# Reading a nanobody interface, one substitution at a time

The target, a putative gamma-glutamylcyclotransferase from Flavobacteriaceae: MSAIALKQEETENLFIYGTLAFKEVQRSLFKRLVPTEEDSLKNYSKDHIRLPDIPEGSIYPILKFTGNPEDEVKGHVLKITRHELTFTDAYEGESYLRKQVNLKSGLEAWCYVAP

The starting nanobody: EVQLVESGGGLVQPGGSLRLSCAASGRTSSLFIMAWFRQAPGQEREFVAGIILRIGLPLYADSVRGRFTNSRDNSKNTLYLQMNSLRAEDTAVYYCAATEYNSADSDDMGNSFDYWGQGTLVTVSS

Computed backbone of the complex, before any changes:
């Protein structure tokens, strides 16, 4: 069988600072608890904005790049399958963009940010 | 803003059932999660059940899974908690809570909620 089929089962690192860290959410979304480790993202702070052109349900957490090494967002890294990443994309919704970041630990991970 | 009003608490025998209601009013279209918490005397407030509103995903604490069911009516402004097979350990004040944000204190789910009702007392006693 092709290497492409094997890659569909590869694990991904996802850095989260929201409710995906809660075991109740993980059990409901993944039907399991996933490997989770504490980590942080430096030079960022967490804030919330209301997008003025989308009046309902438009409050989004954002990561703000500050450039200040004393600022950091503490969170968790989830080790999930690539298939499970499609579930987290649906959970976070179309208002978020997923991008690669480098964490304080040196780990490369996905992270959800505002577009 | 958002106001939450619980109802349906009362005295019930072990093994019995109750249905709690949480009526939400105000700017409810911005809500991300609605949930039930409870607090027994001398204990910390704990998560019971909830729903991620955008995708309809139900959440349950392990202690109530299989016994409690949350749901919403067609209006989306009222959250229900159907509590079956009640036990003495379920005795608590039950709070409805809501948040507009998917932002969480990783150590405490309750600190992630902005709006709280006044609570409704559920007593399970023979």

Numbering runs sequentially along each chain, with no antibody scheme. The binder's CDR2 lies against the target's helical V25, S28, L29 and Y91. CDR3 reaches from target residues Y17, T19 and F22 across to K46, H48 and I59, while CDR1 approaches the target's E56 loop and Y91.

All structures and effects here are computed, from comparisons of predicted interfaces, and none is measured.

## 1. P58T

Is P58T likely to gain or lose affinity? It is predicted to lose some.

This CDR2 position hydrogen-bonds to target S28 through its backbone, with either residue. Binder M109 gains contact with target E24, but CDR1 loses its packing against target E56 and Y91. Proline's rigidity may help position the neighbouring loops.

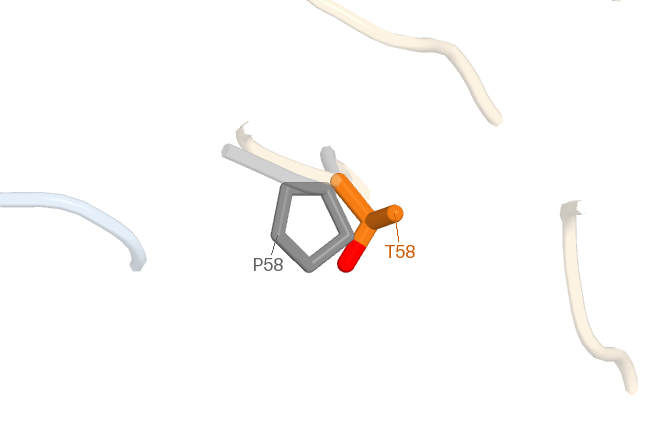
P58T, with no target residue near enough to draw; close-ups show the old side chain in gray, the new in orange and target residues in blue. In every panel, a dashed line is a polar contact in that particular model; the text counts only contacts that most of the models share.

## 2. S106L

What does S106L do to recognition of the target? In the model, recognition suffers.

This CDR3 serine grazes target F22 and H76. Leucine only brushes F22, the binder shifts, and binder M109 comes off F22. The spot may have little room for a larger side chain.

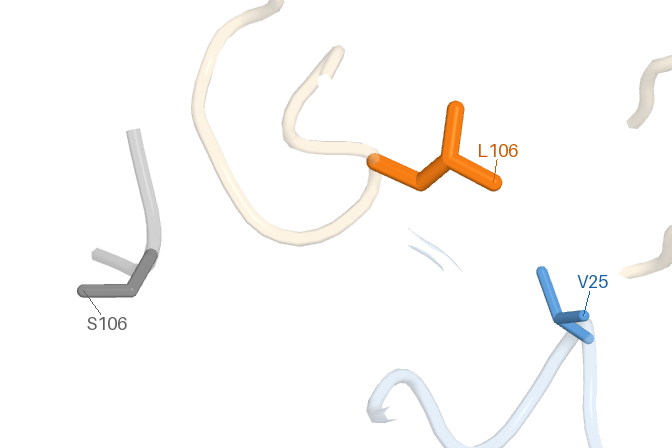
S106L near target V25, with the old binder laid onto the new pose.

## 3. M109Y

Is M109Y a stronger binder than the running best? No, it is predicted to be equivalent.

Methionine and tyrosine both rest against target F22 from CDR3, though binder S29 loses contact with target E56. An aromatic ring seems an adequate partner for F22, with no advantage, so methionine stays.

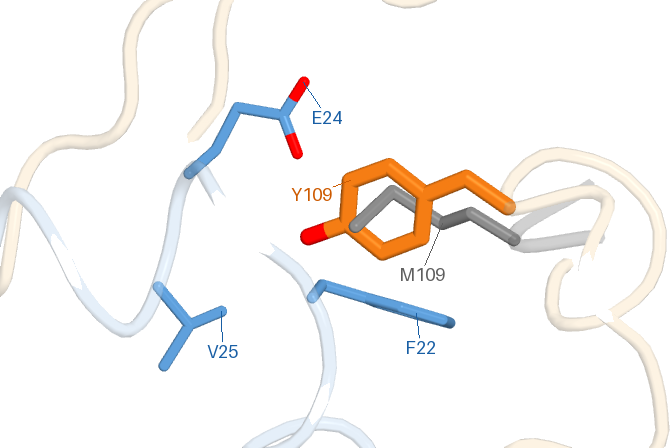
M109Y with target F22, E24 and V25.

## 4. R54Q

Should we expect R54Q to raise or lower affinity? The prediction is a large loss.

The CDR2 arginine hydrogen-bonds to the backbone of target Y91 and E92. With glutamine, the model finds no reliable placement for the binder. Arginine's reach and positive charge probably suit these backbone carbonyls better than a shorter, neutral amide.

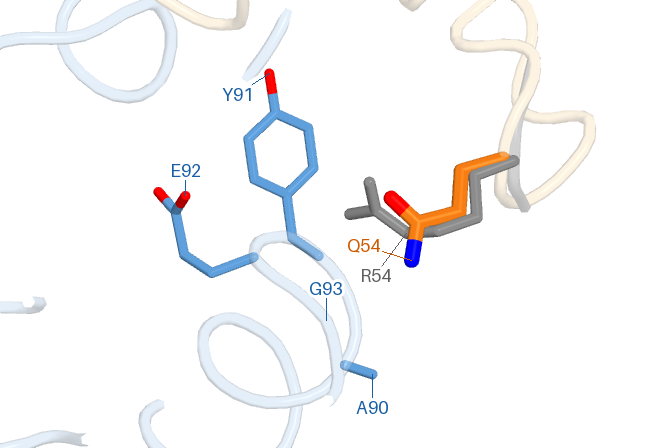
R54Q laid onto the earlier pose, with target A90, Y91, E92 and G93.

## 5. S103A

How does S103A affect recognition? Predicted recognition looks essentially the same.

Alanine gives up this CDR3 serine's hydrogen bond to target K46 and only skims target Y17, G18, T19 and P61. The bond apparently adds little here, perhaps because water can replace it. Serine is kept.

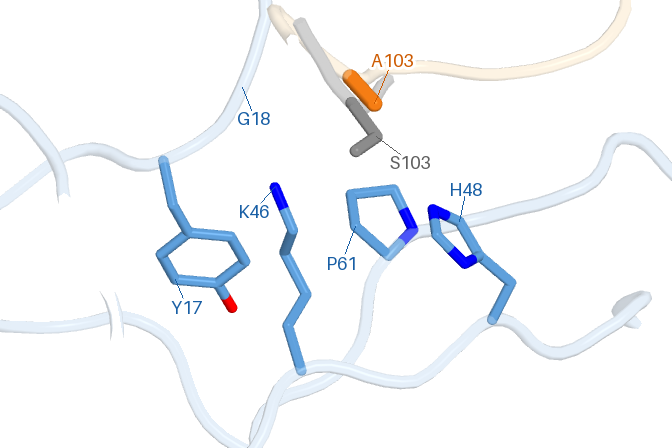
S103A with target Y17, G18, K46, H48 and P61.

## 6. S29N

Does S29N bind more strongly than the running best? No, the two are modelled as equivalent.

Serine in CDR1 sits against target E56, whereas asparagine makes only glancing contact. That packing seems dispensable, but the change brings no benefit and is dropped.

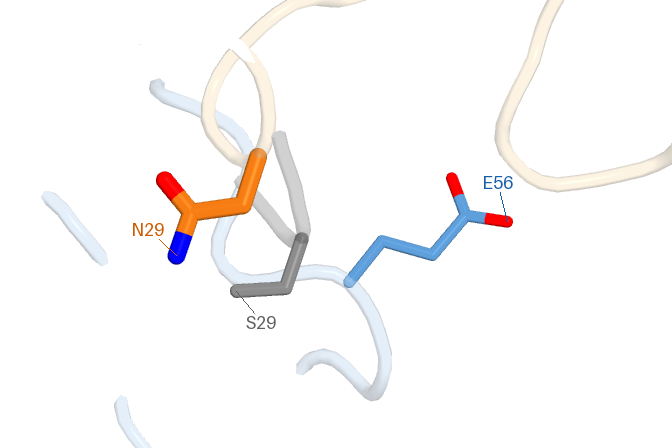
S29N beside target E56.

## 7. S30Q

Will S30Q gain or lose affinity? A loss is expected.

This CDR1 serine lightly touches target R50 and G57, while glutamine finds no lasting partner. Packing against target E56, E24 and Y91 also thins elsewhere. The serine's faint contacts hardly explain such scattered losses.

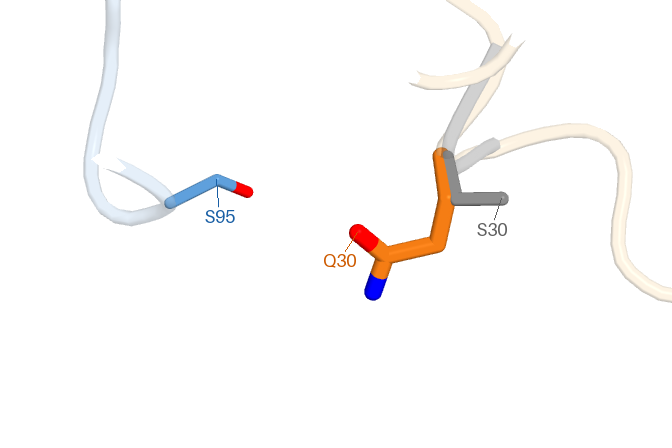
S30Q near target S95, with the old binder laid onto the new pose.

## 8. I52L

What becomes of recognition with I52L? It is predicted to suffer.

Both isomers meet target Y91 from CDR2, but with leucine, binder I55 leaves Y91 and binder L59 leaves target E24. Isoleucine's particular shape may support its neighbours, something equal hydrophobicity cannot guarantee.

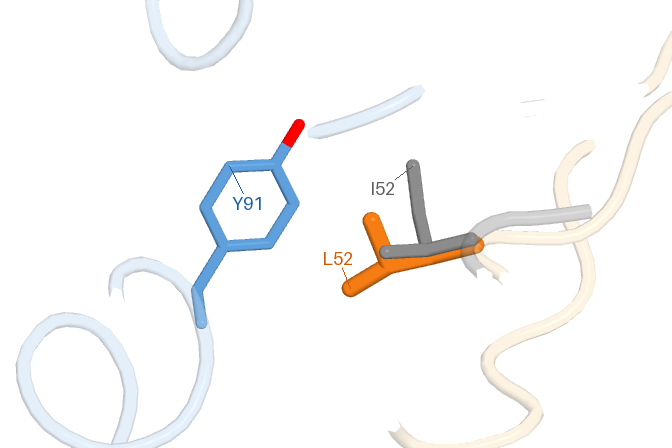
I52L beside target Y91.

## 9. S106V

Is S106V stronger than the running best? No, it is predicted to be far weaker.

Where serine skirts target F22 and H76, valine leaves the model unsure how the binder sits at all. Valine is smaller than leucine, so size alone is no explanation. Both are branched and nonpolar, suggesting that this stretch of CDR3 needs serine's polarity or backbone freedom.

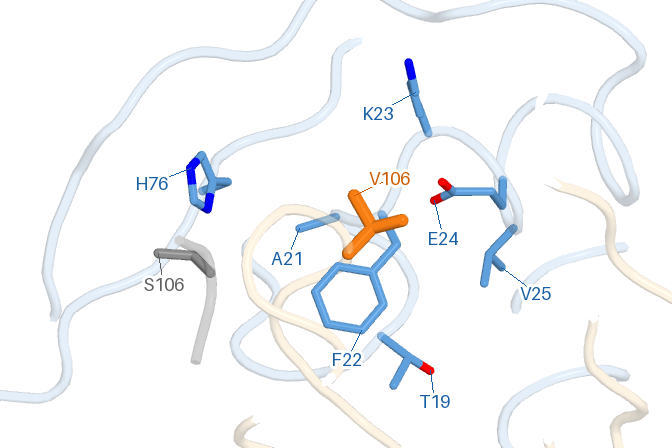
S106V laid onto the earlier pose, with target residues including F22 and H76.

## 10. M109R

Is affinity likely to rise or fall with M109R? It is computed to fall.

Arginine loses methionine's hold on target F22 and settles on nothing else, despite the acidic target E24 nearby. Binder A104 also leaves F22. Since tyrosine is tolerated, this patch seems to prefer an uncharged, largely hydrophobic partner.

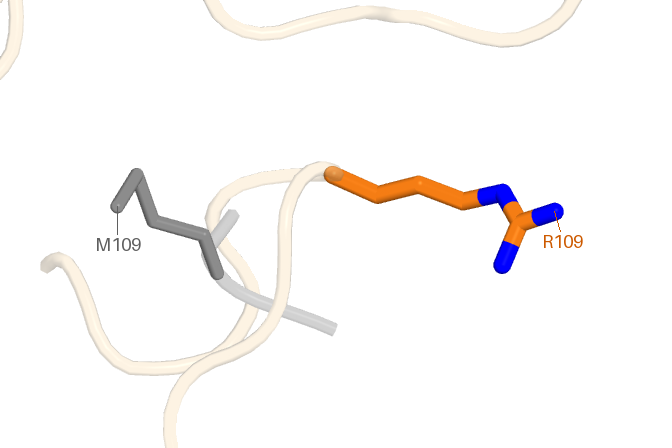
M109R, with the old binder laid onto the new pose and no target residue near enough to draw.

## 11. I55P

How well is the target recognised after I55P? Less well, the model predicts.

Isoleucine leans on target Y91, whereas proline has no consistent contact. Binder F32 also leaves Y91, and binder R54 loses its bond to that residue's backbone. Proline restricts the chain and lacks an amide hydrogen, so it may distort this part of CDR2.

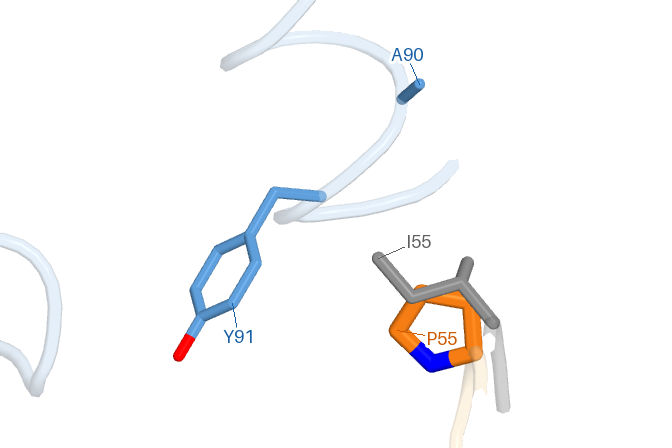
I55P with target A90 and Y91.

## 12. I52W

Does I52W outbind the running best? No, it is expected to be much weaker.

Replacing the isoleucine against target Y91 with tryptophan yields no trustworthy binding arrangement. Together with leucine's result, this suggests a closely fitted space that a bulky indole cannot occupy.

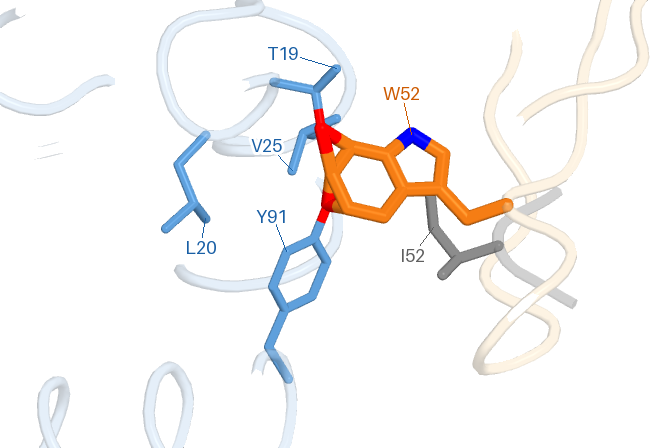
I52W with target T19, L20, V25 and Y91.

## 13. I55V

Which way is affinity likely to move with I55V? It is predicted to rise, and this variant becomes the running best.

Valine keeps the contact with target Y91, and CDR1 rearranges. Binder S29 trades packing against target E56 for a hydrogen bond to its backbone, binder L31's backbone bonds to target S58, and binder F32 moves from Y91 to target T19. Trimming a carbon, without proline's constraint, may let the loops settle more closely.

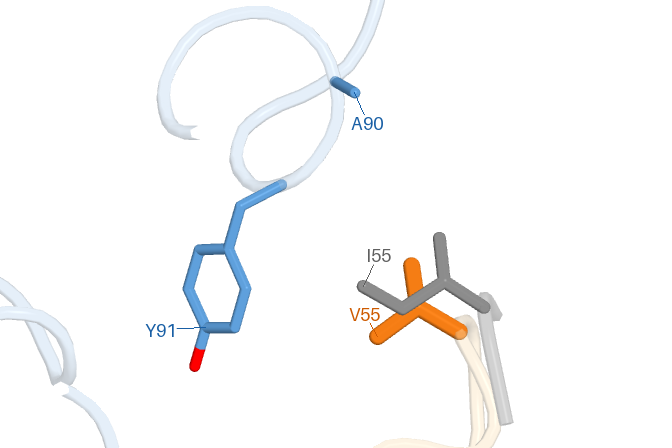
I55V with target A90 and Y91.

## 14. D105W

What is the effect of D105W on recognition? Predicted recognition suffers badly.

In the running best, this CDR3 aspartate forms a salt bridge with target K46. Tryptophan finds no steady partner, and binder S29 and V55 lose their contacts with target E56 and Y91. Lost charge, added bulk or both could be responsible.

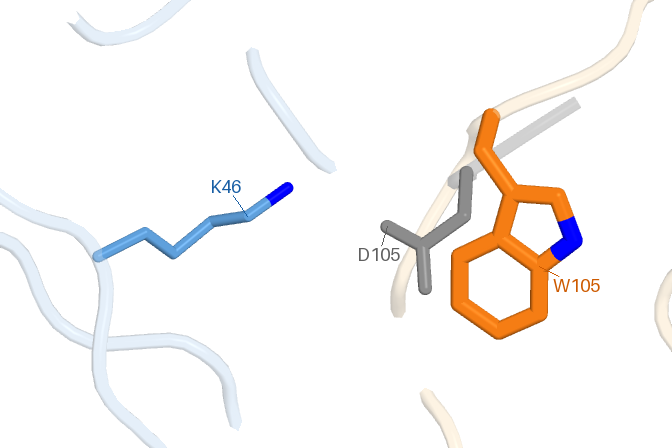
D105W beside target K46.

## 15. F32M

Is F32M a stronger binder than the running best? No, it is modelled as far weaker.

The CDR1 phenylalanine nestles against target T19, S58 and Y60, whereas methionine merely grazes target I59. Some contacts appear elsewhere, including a bond from binder R54 to target Y60, but the backbones of binder S30 and L31 lose their bonds to the target's E56–S58 loop. The rigid ring probably braces CDR1 there.

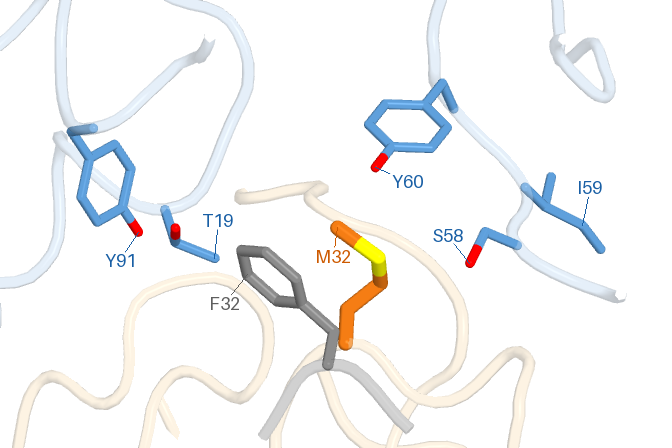
F32M with target T19, S58, I59, Y60 and Y91.

## 16. N111D

Would N111D gain or lose affinity? Probably neither, as predicted affinity holds.

Neither asparagine nor aspartate keeps contact with the target from this CDR3 position, so the new charge apparently has nothing to act on. Asparagine remains.

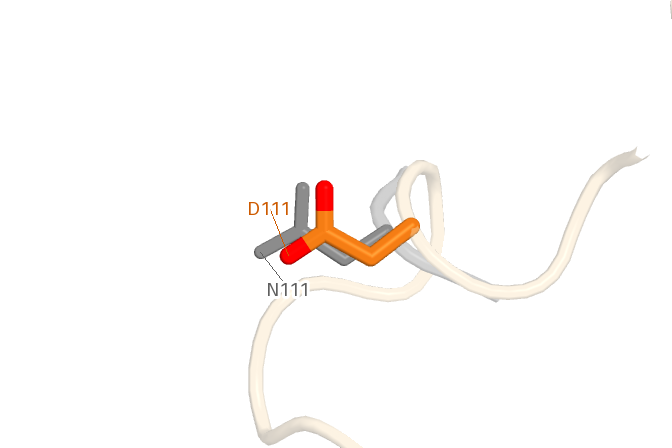
N111D, with no target residue near enough to draw.

## 17. M109I

How does recognition respond to M109I? It is predicted to improve, and the substitution is kept.

Isoleucine lies against target F22 and E24, as methionine does in the running best. Binder S103 gains a hydrogen bond to target K46 and packing with P61, and binder D107 meets target A21. Meanwhile, binder S30 loses its backbone bond to target E56, and binder N102 leaves P61. A compact, less flexible hydrophobe may seat CDR3 better than methionine, tyrosine or arginine.

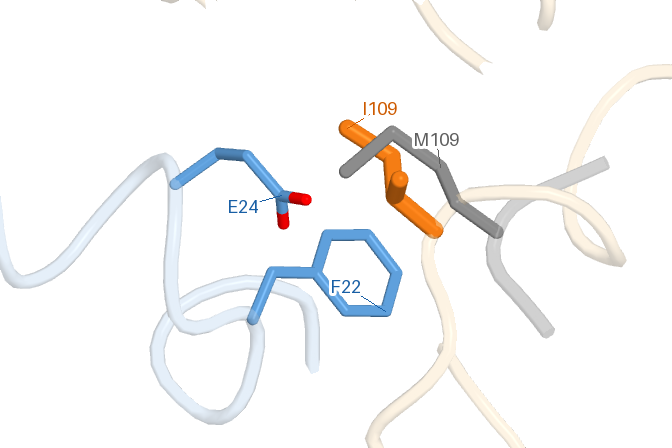
M109I with target F22 and E24.

## What does this target want?

The best design carries I55V and M109I: EVQLVESGGGLVQPGGSLRLSCAASGRTSSLFIMAWFRQAPGQEREFVAGIILRVGLPLYADSVRGRFTNSRDNSKNTLYLQMNSLRAEDTAVYYCAATEYNSADSDDIGNSFDYWGQGTLVTVSS

It is predicted to bind better than the start, with moderate confidence in the modelled interface.

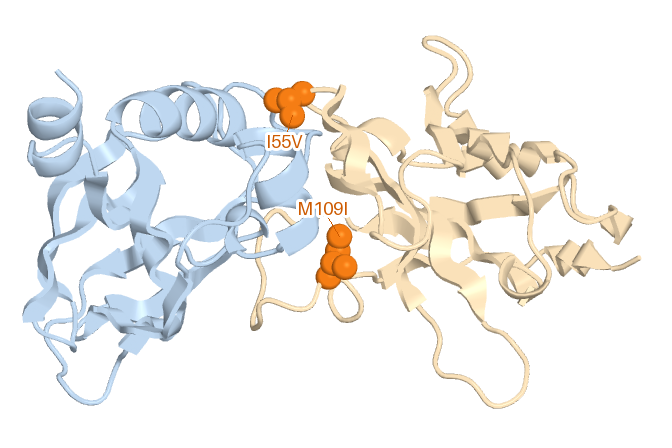
The final complex, with the target pale blue, the binder pale orange and the side chains changed from the start as orange spheres.

Around target Y91, the predictions favor closely fitted hydrophobes, isoleucine at binder position 52 and valine at 55, with arginine at 54 to reach the target's backbone. They favor phenylalanine at binder position 32, against target T19 and S58, and isoleucine at 109, against target F22 and E24. Binder S30, P58, D105 and S106 are best left alone, although D105's salt bridge is not evident in the final model. Binder E100, N102 and A104 also hold polar contacts with target R50, T19 and Y17 respectively, but go untested.

The substitutions tried at binder positions 29, 103 and 111 make little predicted difference. What the predictions disfavor is leucine or tryptophan at 52, glutamine at 30 or 54, proline at 55, loss of the ring at 32, tryptophan at 105, branched hydrophobes at 106 and a positive charge at 109.